The target is a head-tail connector protein from Dethiosulfovibrionaceae, possibly a single domain of it.

Target sequence: MTVTEPITLDEAKAHLRVEFADDDAYISALITAAREYAEAFQNRLIAARTWGEGETAPEGETVEPAGAMERQAMLLLIGHWYANREAVAVGASGSEVPLAATELLYFNRRWPV

The binder is an antibody Fv, starting from: VH: QVQLVQSGAEVKKPGASVKVSCKASGYTFTDLYIHWVRQAPGQGLEYMGWIRPDNGKTNYAQKFQGRVTMTRDTSISTVYMEVRRLRSDDTAVYYCATGRNELAVWGQGTLVTVSS VL: DIVMTQSPSSLSASVGDRVTITCRASQNVGIVLHWYQHEPGKAPKLLIYAASNLQGGVTSRFSGSGSGTDFTLTISTLQPEDFATYYCLQEGDFPPTFGGGTKVDIK

This is the structural model for those sequences.
């Protein structure tokens, strides 16, 4: 199964105002984490999936492409995590999710399963 | 305006079954899940489960698994909730409820009394 | 299942009092916590959704706060129509679960 991320590396870097490549792998990991967080929060798939031969899409799982609110929430998450990369070194609880991101994600949230 | 109207009160003996209806109006019936919640006398609210009217899929809280069946009839915009093998502790007011993201609209409640 | 511990289970208060009710979740539920008012003989009424958002048509005397595991409902100036039982409901994970309720009685 292959996932096409709704936020591209270039889009994330533009949001972060990062013009160098040194963090590309890290930012790509944040993109994936933000999409996974948004999907888990909304109880739905928002990024395109391609299943390989012998794979079957889970029943009842349709992709509903990320809209503007989901995209903005993912960018806020990426920005938050990038800015707080060193929070563990300071000993702070750096895993806190911005309220603005969860507020945006709430609008299209589906019921938990 | 969105409205849920439930069937009338029922009196049953232990071991029987009850089927409560919940008729939806004021919106596209298949757009919203229907949830069921009950309240026994002197007790709090207890969540039972939901049904998706678009495809009939259900999810039941563990306590009700195996005794509760929810179904729907899309031609009359109605959901049914059936409790089988009734016990005296199933005496409660049963509510259906719906909403886009929250349980914002509730039926009026159906009292089911289970007594010998 | 996520256990919701609601406090107090009952309280007596006078018209005009500020009332505070709390719910604590056994697991993190994010902001997906709602507050309901319930009068006997009536259906429950949604007051606050997603921790802090006032439902349309609900008086601004009600407010909610919190996230994660600790949540608070506040009635700023208690009115005669506010004497009821209040419940929190988490929907962060299935099954949704209610707190045990808080009965607010006239003093």

The site combines helical residues (Tyr37, Phe41, Thr102, Glu103, Tyr106, Phe107, Asn108) with loop residues (Glu96, Arg109, Trp111, Pro112, Val113). Antibody residues are marked VH or VL and numbered sequentially along each chain; unmarked residues are the target's. Every structure and binding effect here is predicted from modelled interfaces, not measured. Each step modifies the incumbent, the best design so far.

## Step 1: Three nonpolar replacements

Problem: What does VH Leu103Met + VL Tyr49Phe + VL Phe94Leu do to the starting design?

Solution: It ranks far worse. The original residues rest against Trp111, Tyr106, and Pro112 with Val113, respectively. The variant has no reliable pose, so the blame cannot be divided.

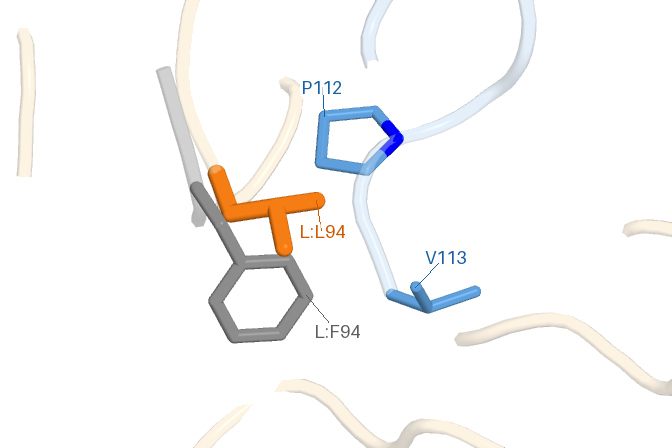
VL Phe94Leu beside Pro112 and Val113, with the old side chain gray, the new one orange and target residues blue. Each close-up shows one of several predicted models, with close polar atoms joined by dashes; only those that persist from model to model count as bonds in the text.

## Step 2: A ring in CDR-H2

Problem: How does VH Asn59Tyr fare?

Solution: It is expected to reduce affinity. The asparagine only grazes Val113, and the tyrosine variant cannot be placed with confidence. A ring may be too bulky here.

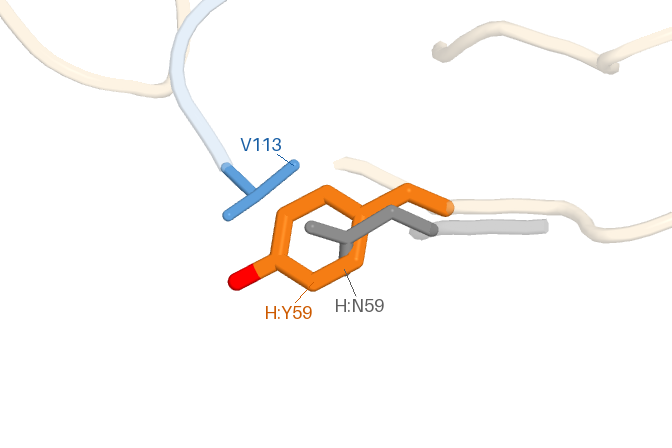
VH Asn59Tyr beside Val113.

## Step 3: Glycine in CDR-H3

Problem: What follows from VH Glu102Gly?

Solution: This single change is expected to hurt badly. The glutamate hydrogen-bonds to Tyr106 and lies against it. Glycine has no side chain to offer and may loosen the loop, which could explain why no dependable pose emerges.

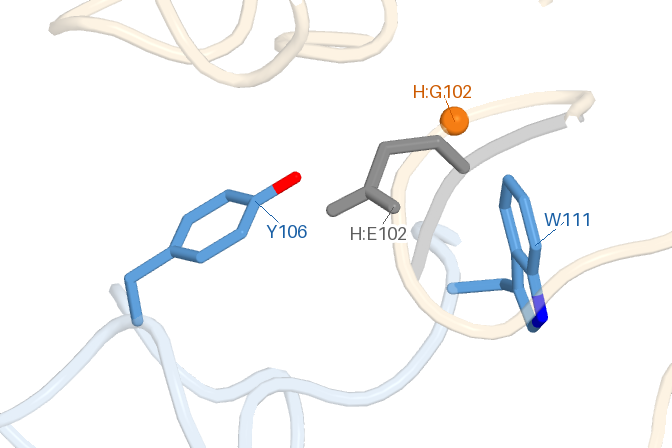
VH Glu102Gly, overlaid on the earlier pose, with Tyr106 and Trp111.

## Step 4: Two glutamates

Problem: What about VH Glu102Gly + VL Glu91Thr?

Solution: The pair ranks far worse. VL Glu91, in CDR-L3, leans on Trp111 and bonds to Arg109 through its own backbone. The variant's pose is uncertain, and since the glycine is costly alone, we learn little about the threonine.

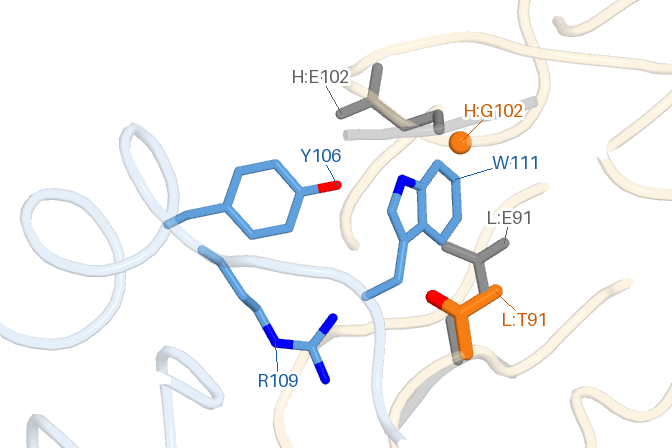
VL Glu91Thr + VH Glu102Gly, overlaid on the earlier pose, with Tyr106, Arg109 and Trp111.

## Step 5: CDR-H3 and CDR-L1

Problem: Where does VH Arg100Lys + VL Gly30Glu + VL Ile31Asn land?

Solution: It is expected to enhance affinity and becomes the incumbent. VL Gly30 has no lasting contact, whereas the glutamate reaches Phe41 and Thr102 and hydrogen-bonds to Tyr37, whose hydroxyl suits a carboxylate. VL Asn31 still touches Thr102. VH Lys100 makes a backbone hydrogen bond to Trp111, which the arginine merely brushes. Any of these could contribute.

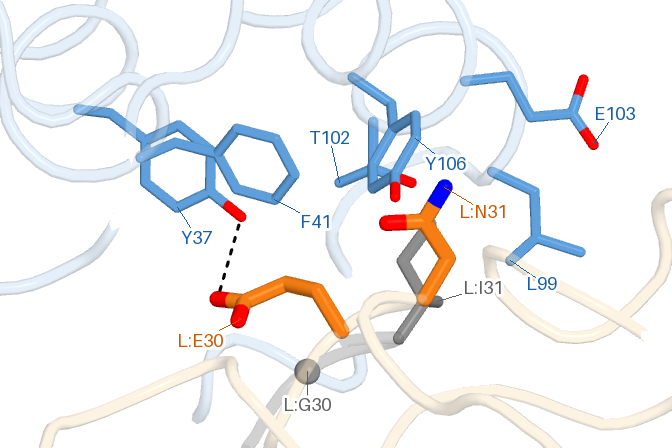
VL Ile31Asn + VL Gly30Glu near Tyr37, Phe41 and Thr102.

## Step 6: Three loops

Problem: What is the effect of VH Asn101Val + VL Val32Asp + VL Asp93Glu?

Solution: Predicted affinity falls sharply. In the incumbent, VH Asn101 sits on Tyr106 and bonds to it, VL Val32 nestles against Phe41, Tyr106 and Arg109, and VL Asp93 skims Pro112. Burying a charge among rings may be costly, but there is no credible pose to confirm it.

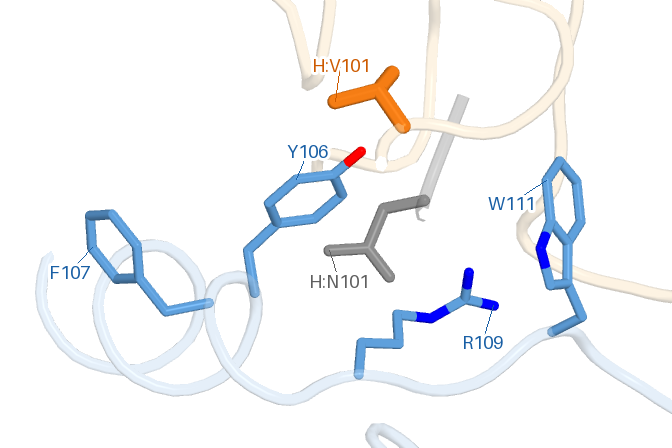
VH Asn101Val, overlaid on the earlier pose, with Tyr106, Phe107, Arg109 and Trp111.

## Step 7: Charges in VH

Problem: How does VH Tyr33Lys + VH Gly99Glu compare?

Solution: It ranks far worse. VH Tyr33, in CDR-H1, presses on Trp111, which VH Gly99 just touches. The variant has no settled placement; two charged side chains probably make poor surroundings for the indole ring.

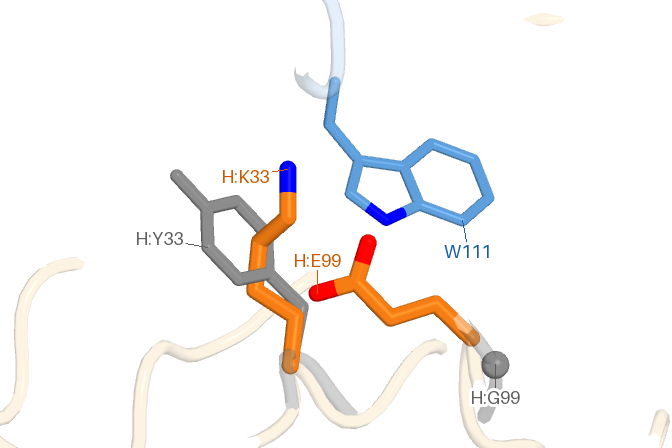
VH Gly99Glu + VH Tyr33Lys, overlaid on the earlier pose, with Trp111.

## Step 8: CDR-H2 and the framework

Problem: What happens with VH Asn59Asp + VL Tyr49Ala?

Solution: The pair is expected to hurt greatly. Alanine removes a framework ring that meets Tyr106, while aspartate adds charge near the nonpolar Val113. Either could matter, and the resulting pose is unreliable.

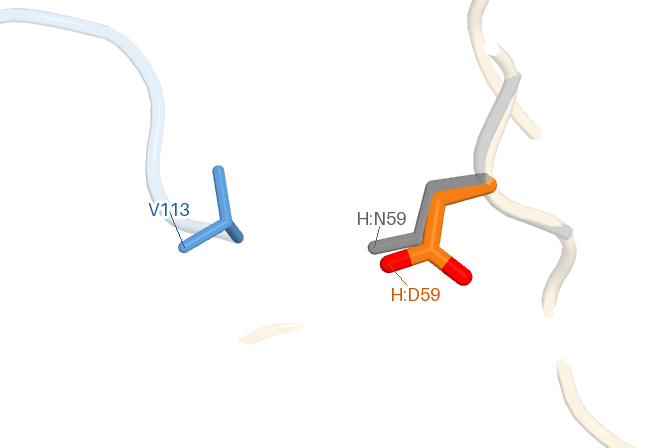
VH Asn59Asp, overlaid on the earlier pose, with Val113.

## Step 9: Valine in CDR-L1

Problem: What does VL Glu30Val do?

Solution: It ranks worse. Valine keeps the contacts with Phe41 and Thr102 but cannot hydrogen-bond to Tyr37. Because this change stands alone, it suggests that the glutamate's polar tip adds something beyond packing.

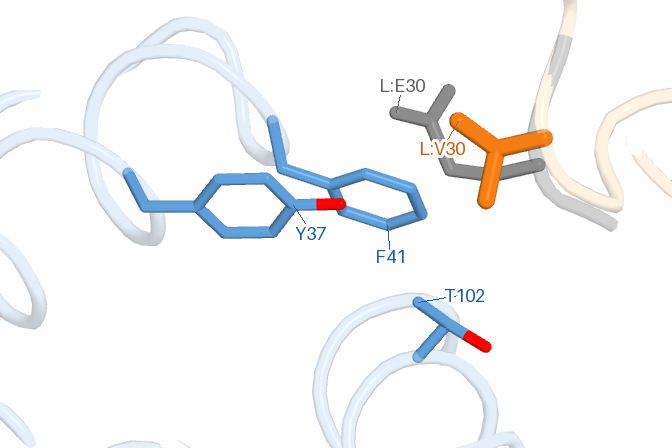
VL Glu30Val with Tyr37, Phe41 and Thr102.

## Step 10: Both third loops

Problem: How about VH Asn101Asp + VL Gly92Glu + VL Phe94Tyr?

Solution: These changes are expected to reduce affinity. Yet VH Asp101 still engages Tyr106, VL Glu92 keeps the backbone bond to Arg109, and VL Tyr94 still covers Pro112 and Val113. The contacts do not explain the loss.

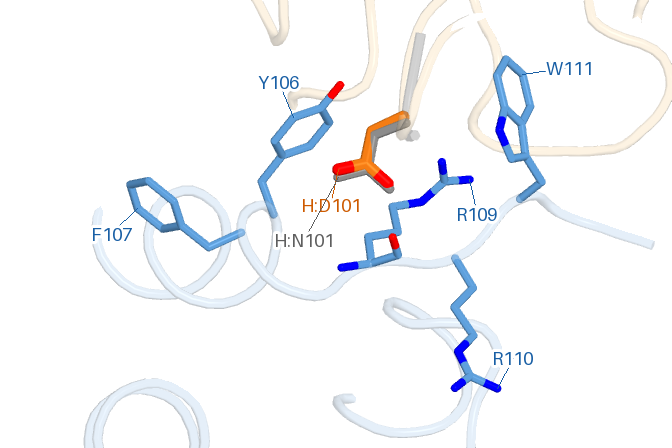
VH Asn101Asp near Tyr106, Phe107, Arg109 and Trp111.

## Step 11: Methionine in CDR-L3

Problem: What comes of VL Gly92Met?

Solution: It is expected to help, and is carried forward. The backbone bond to Arg109 remains, and the new side chain reaches Phe41. Flexible, nonpolar methionine fits well against aromatic rings, a plausible source of the gain.

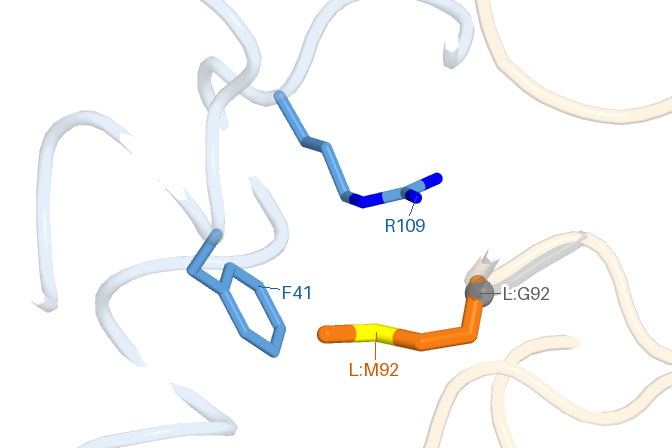
VL Gly92Met with Phe41 and Arg109.

## Step 12: Two aliphatic residues

Problem: Where does VL His34Ile + VL Pro96Leu stand?

Solution: It ranks better and becomes the incumbent. VL Leu96, in CDR-L3, settles against Trp111 and Pro112, where the proline has no persistent contact. VL Ile34 only grazes Tyr106, on which the histidine rests. Also lost are the VH Lys100 backbone bond to Trp111 and the packing of VL Val32 on Tyr106 and VL Met92 on Phe41. The new nonpolar contacts may outweigh these losses, though neither change is tested alone.

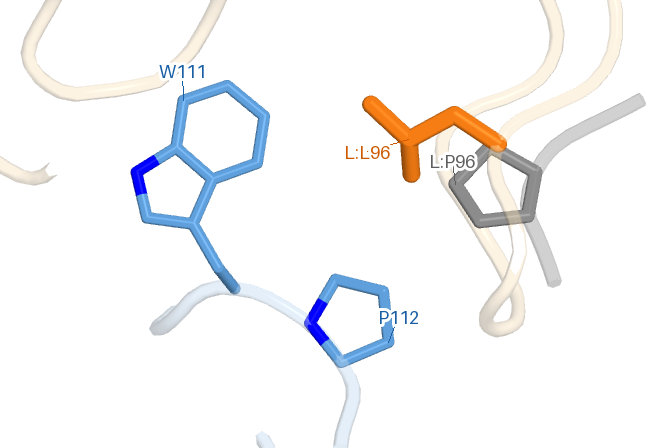
VL Pro96Leu with Trp111 and Pro112.

## Step 13: Three changes in VL

Problem: What does VL Val32Leu + VL Tyr49Phe + VL Phe94Trp bring?

Solution: The set is expected to hurt. VL Leu32 adds Tyr106 to its neighbours Phe41 and Arg109, VL Phe49 stays on Tyr106, and VL Trp94 stays on Pro112 and Val113. The contacts give no clear cause, and added contact does not guarantee a better rank.

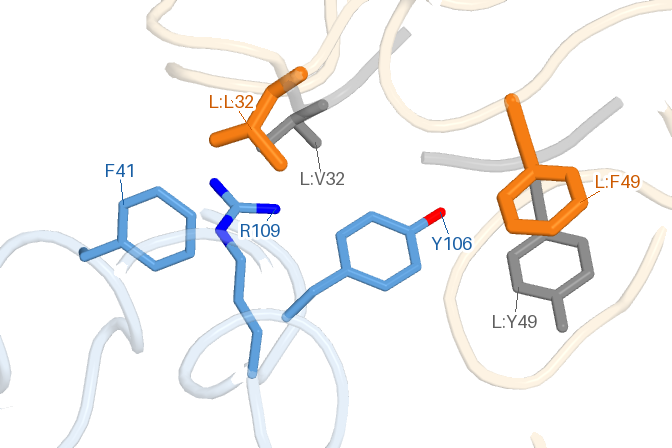
VL Val32Leu + VL Tyr49Phe with Phe41, Tyr106 and Arg109.

## Step 14: Arginine and isoleucines

Problem: How does VH Trp50Arg + VL Val32Ile + VL Ala50Ile perform?

Solution: It ranks far worse. VH Trp50, in CDR-H2, bonds to the Pro112 backbone and lies on Val113. VL Val32 meets Phe41 and Arg109, and VL Ala50, in CDR-L2, abuts Tyr106. Losing the ring or crowding the small positions could each explain the lack of a trustworthy pose.

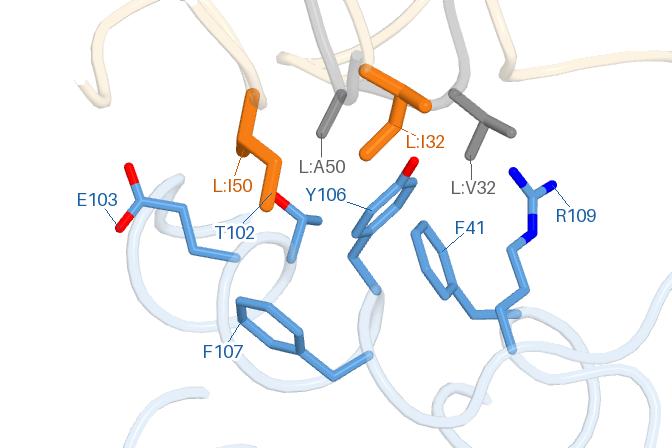
VL Val32Ile + VL Ala50Ile near Phe41, Tyr106 and Arg109.

## Step 15: Serine and arginine

Problem: What results from VH Asn101Ser + VL Glu91Arg?

Solution: The pair is expected to reduce affinity greatly, and the antibody docks differently. VH Asn101 bonds to the backbone of Tyr106 and Phe107; the serine instead pairs backbone to backbone with Gln42 and touches Arg109. VL Arg91 trades Arg109 and Trp111 for hydrogen bonds to Tyr106 and the Phe41 backbone. Reversing a charge beside Arg109 may contribute to the shift.

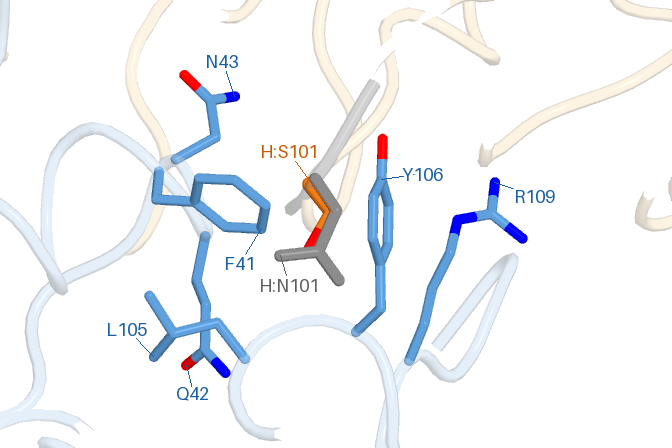
VH Asn101Ser, with the old binder overlaid on the new pose, near Gln42, Tyr106 and Arg109.

## Step 16: Tryptophan and glutamate

Problem: What about VL Val32Trp + VL Asp93Glu?

Solution: It ranks far worse. Tryptophan may overfill the valine's space by Phe41 and Arg109, while VL Asp93 has only glancing contact with Arg109 and Pro112. With no convincing pose, the cause remains open.

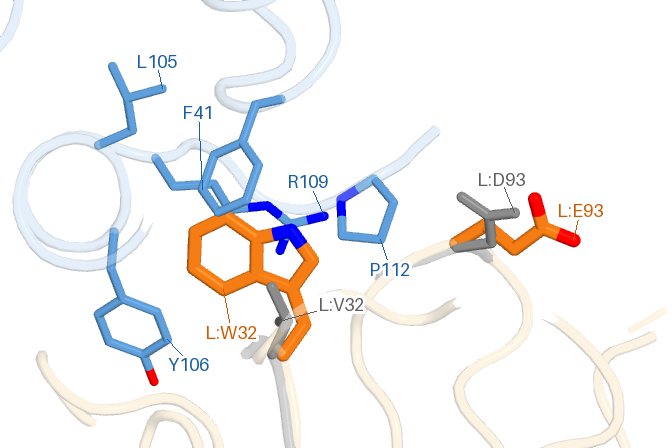
VL Val32Trp + VL Asp93Glu, overlaid on the earlier pose, near Phe41, Arg109 and Pro112.

## The resulting design

The best design comes from step 12 and carries VH Arg100Lys + VL Gly30Glu + VL Ile31Asn + VL His34Ile + VL Gly92Met + VL Pro96Leu. It ranks far better than the start, with a confidently predicted interface.

Final sequence: VH: QVQLVQSGAEVKKPGASVKVSCKASGYTFTDLYIHWVRQAPGQGLEYMGWIRPDNGKTNYAQKFQGRVTMTRDTSISTVYMEVRRLRSDDTAVYYCATGKNELAVWGQGTLVTVSS VL: DIVMTQSPSSLSASVGDRVTITCRASQNVENVLIWYQHEPGKAPKLLIYAASNLQGGVTSRFSGSGSGTDFTLTISTLQPEDFATYYCLQEMDFPLTFGGGTKVDIK

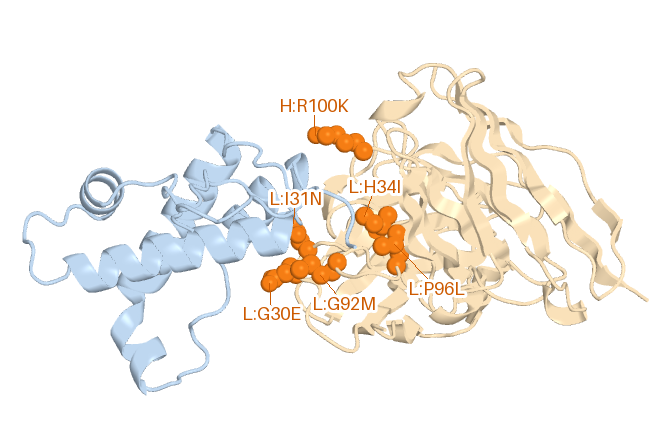
The final complex, target pale blue and binder pale orange, with changed side chains as orange spheres.

## What the target wants

The predictions favor rings and nonpolar surfaces around the target's terminal loop: VH Tyr33, VH His35, VH Leu103 and VL Leu96 at Trp111, and VH Trp50 and VL Phe94 at Pro112 and Val113. VL Glu91 also lies on Trp111, and both it and VL Met92 bond to Arg109 through their backbones.

Along the helices, they favor well-placed polar groups: VH Glu102 for Tyr106, VH Asn101 and VH Lys100 for the backbone around Phe107, VL Glu30 for Tyr37, and VL Asn31 for Thr102. Aromatic VL Tyr49 and small VL Ala50 flank Tyr106, while compact VL Val32 meets Phe41.

Single changes argue against removing either hydrogen-bonding glutamate, VH Glu102 or VL Glu30, and against tyrosine at VH 59. Combined changes warn, less certainly, against new charges near Trp111 and extra bulk at VL 32 or VL 50.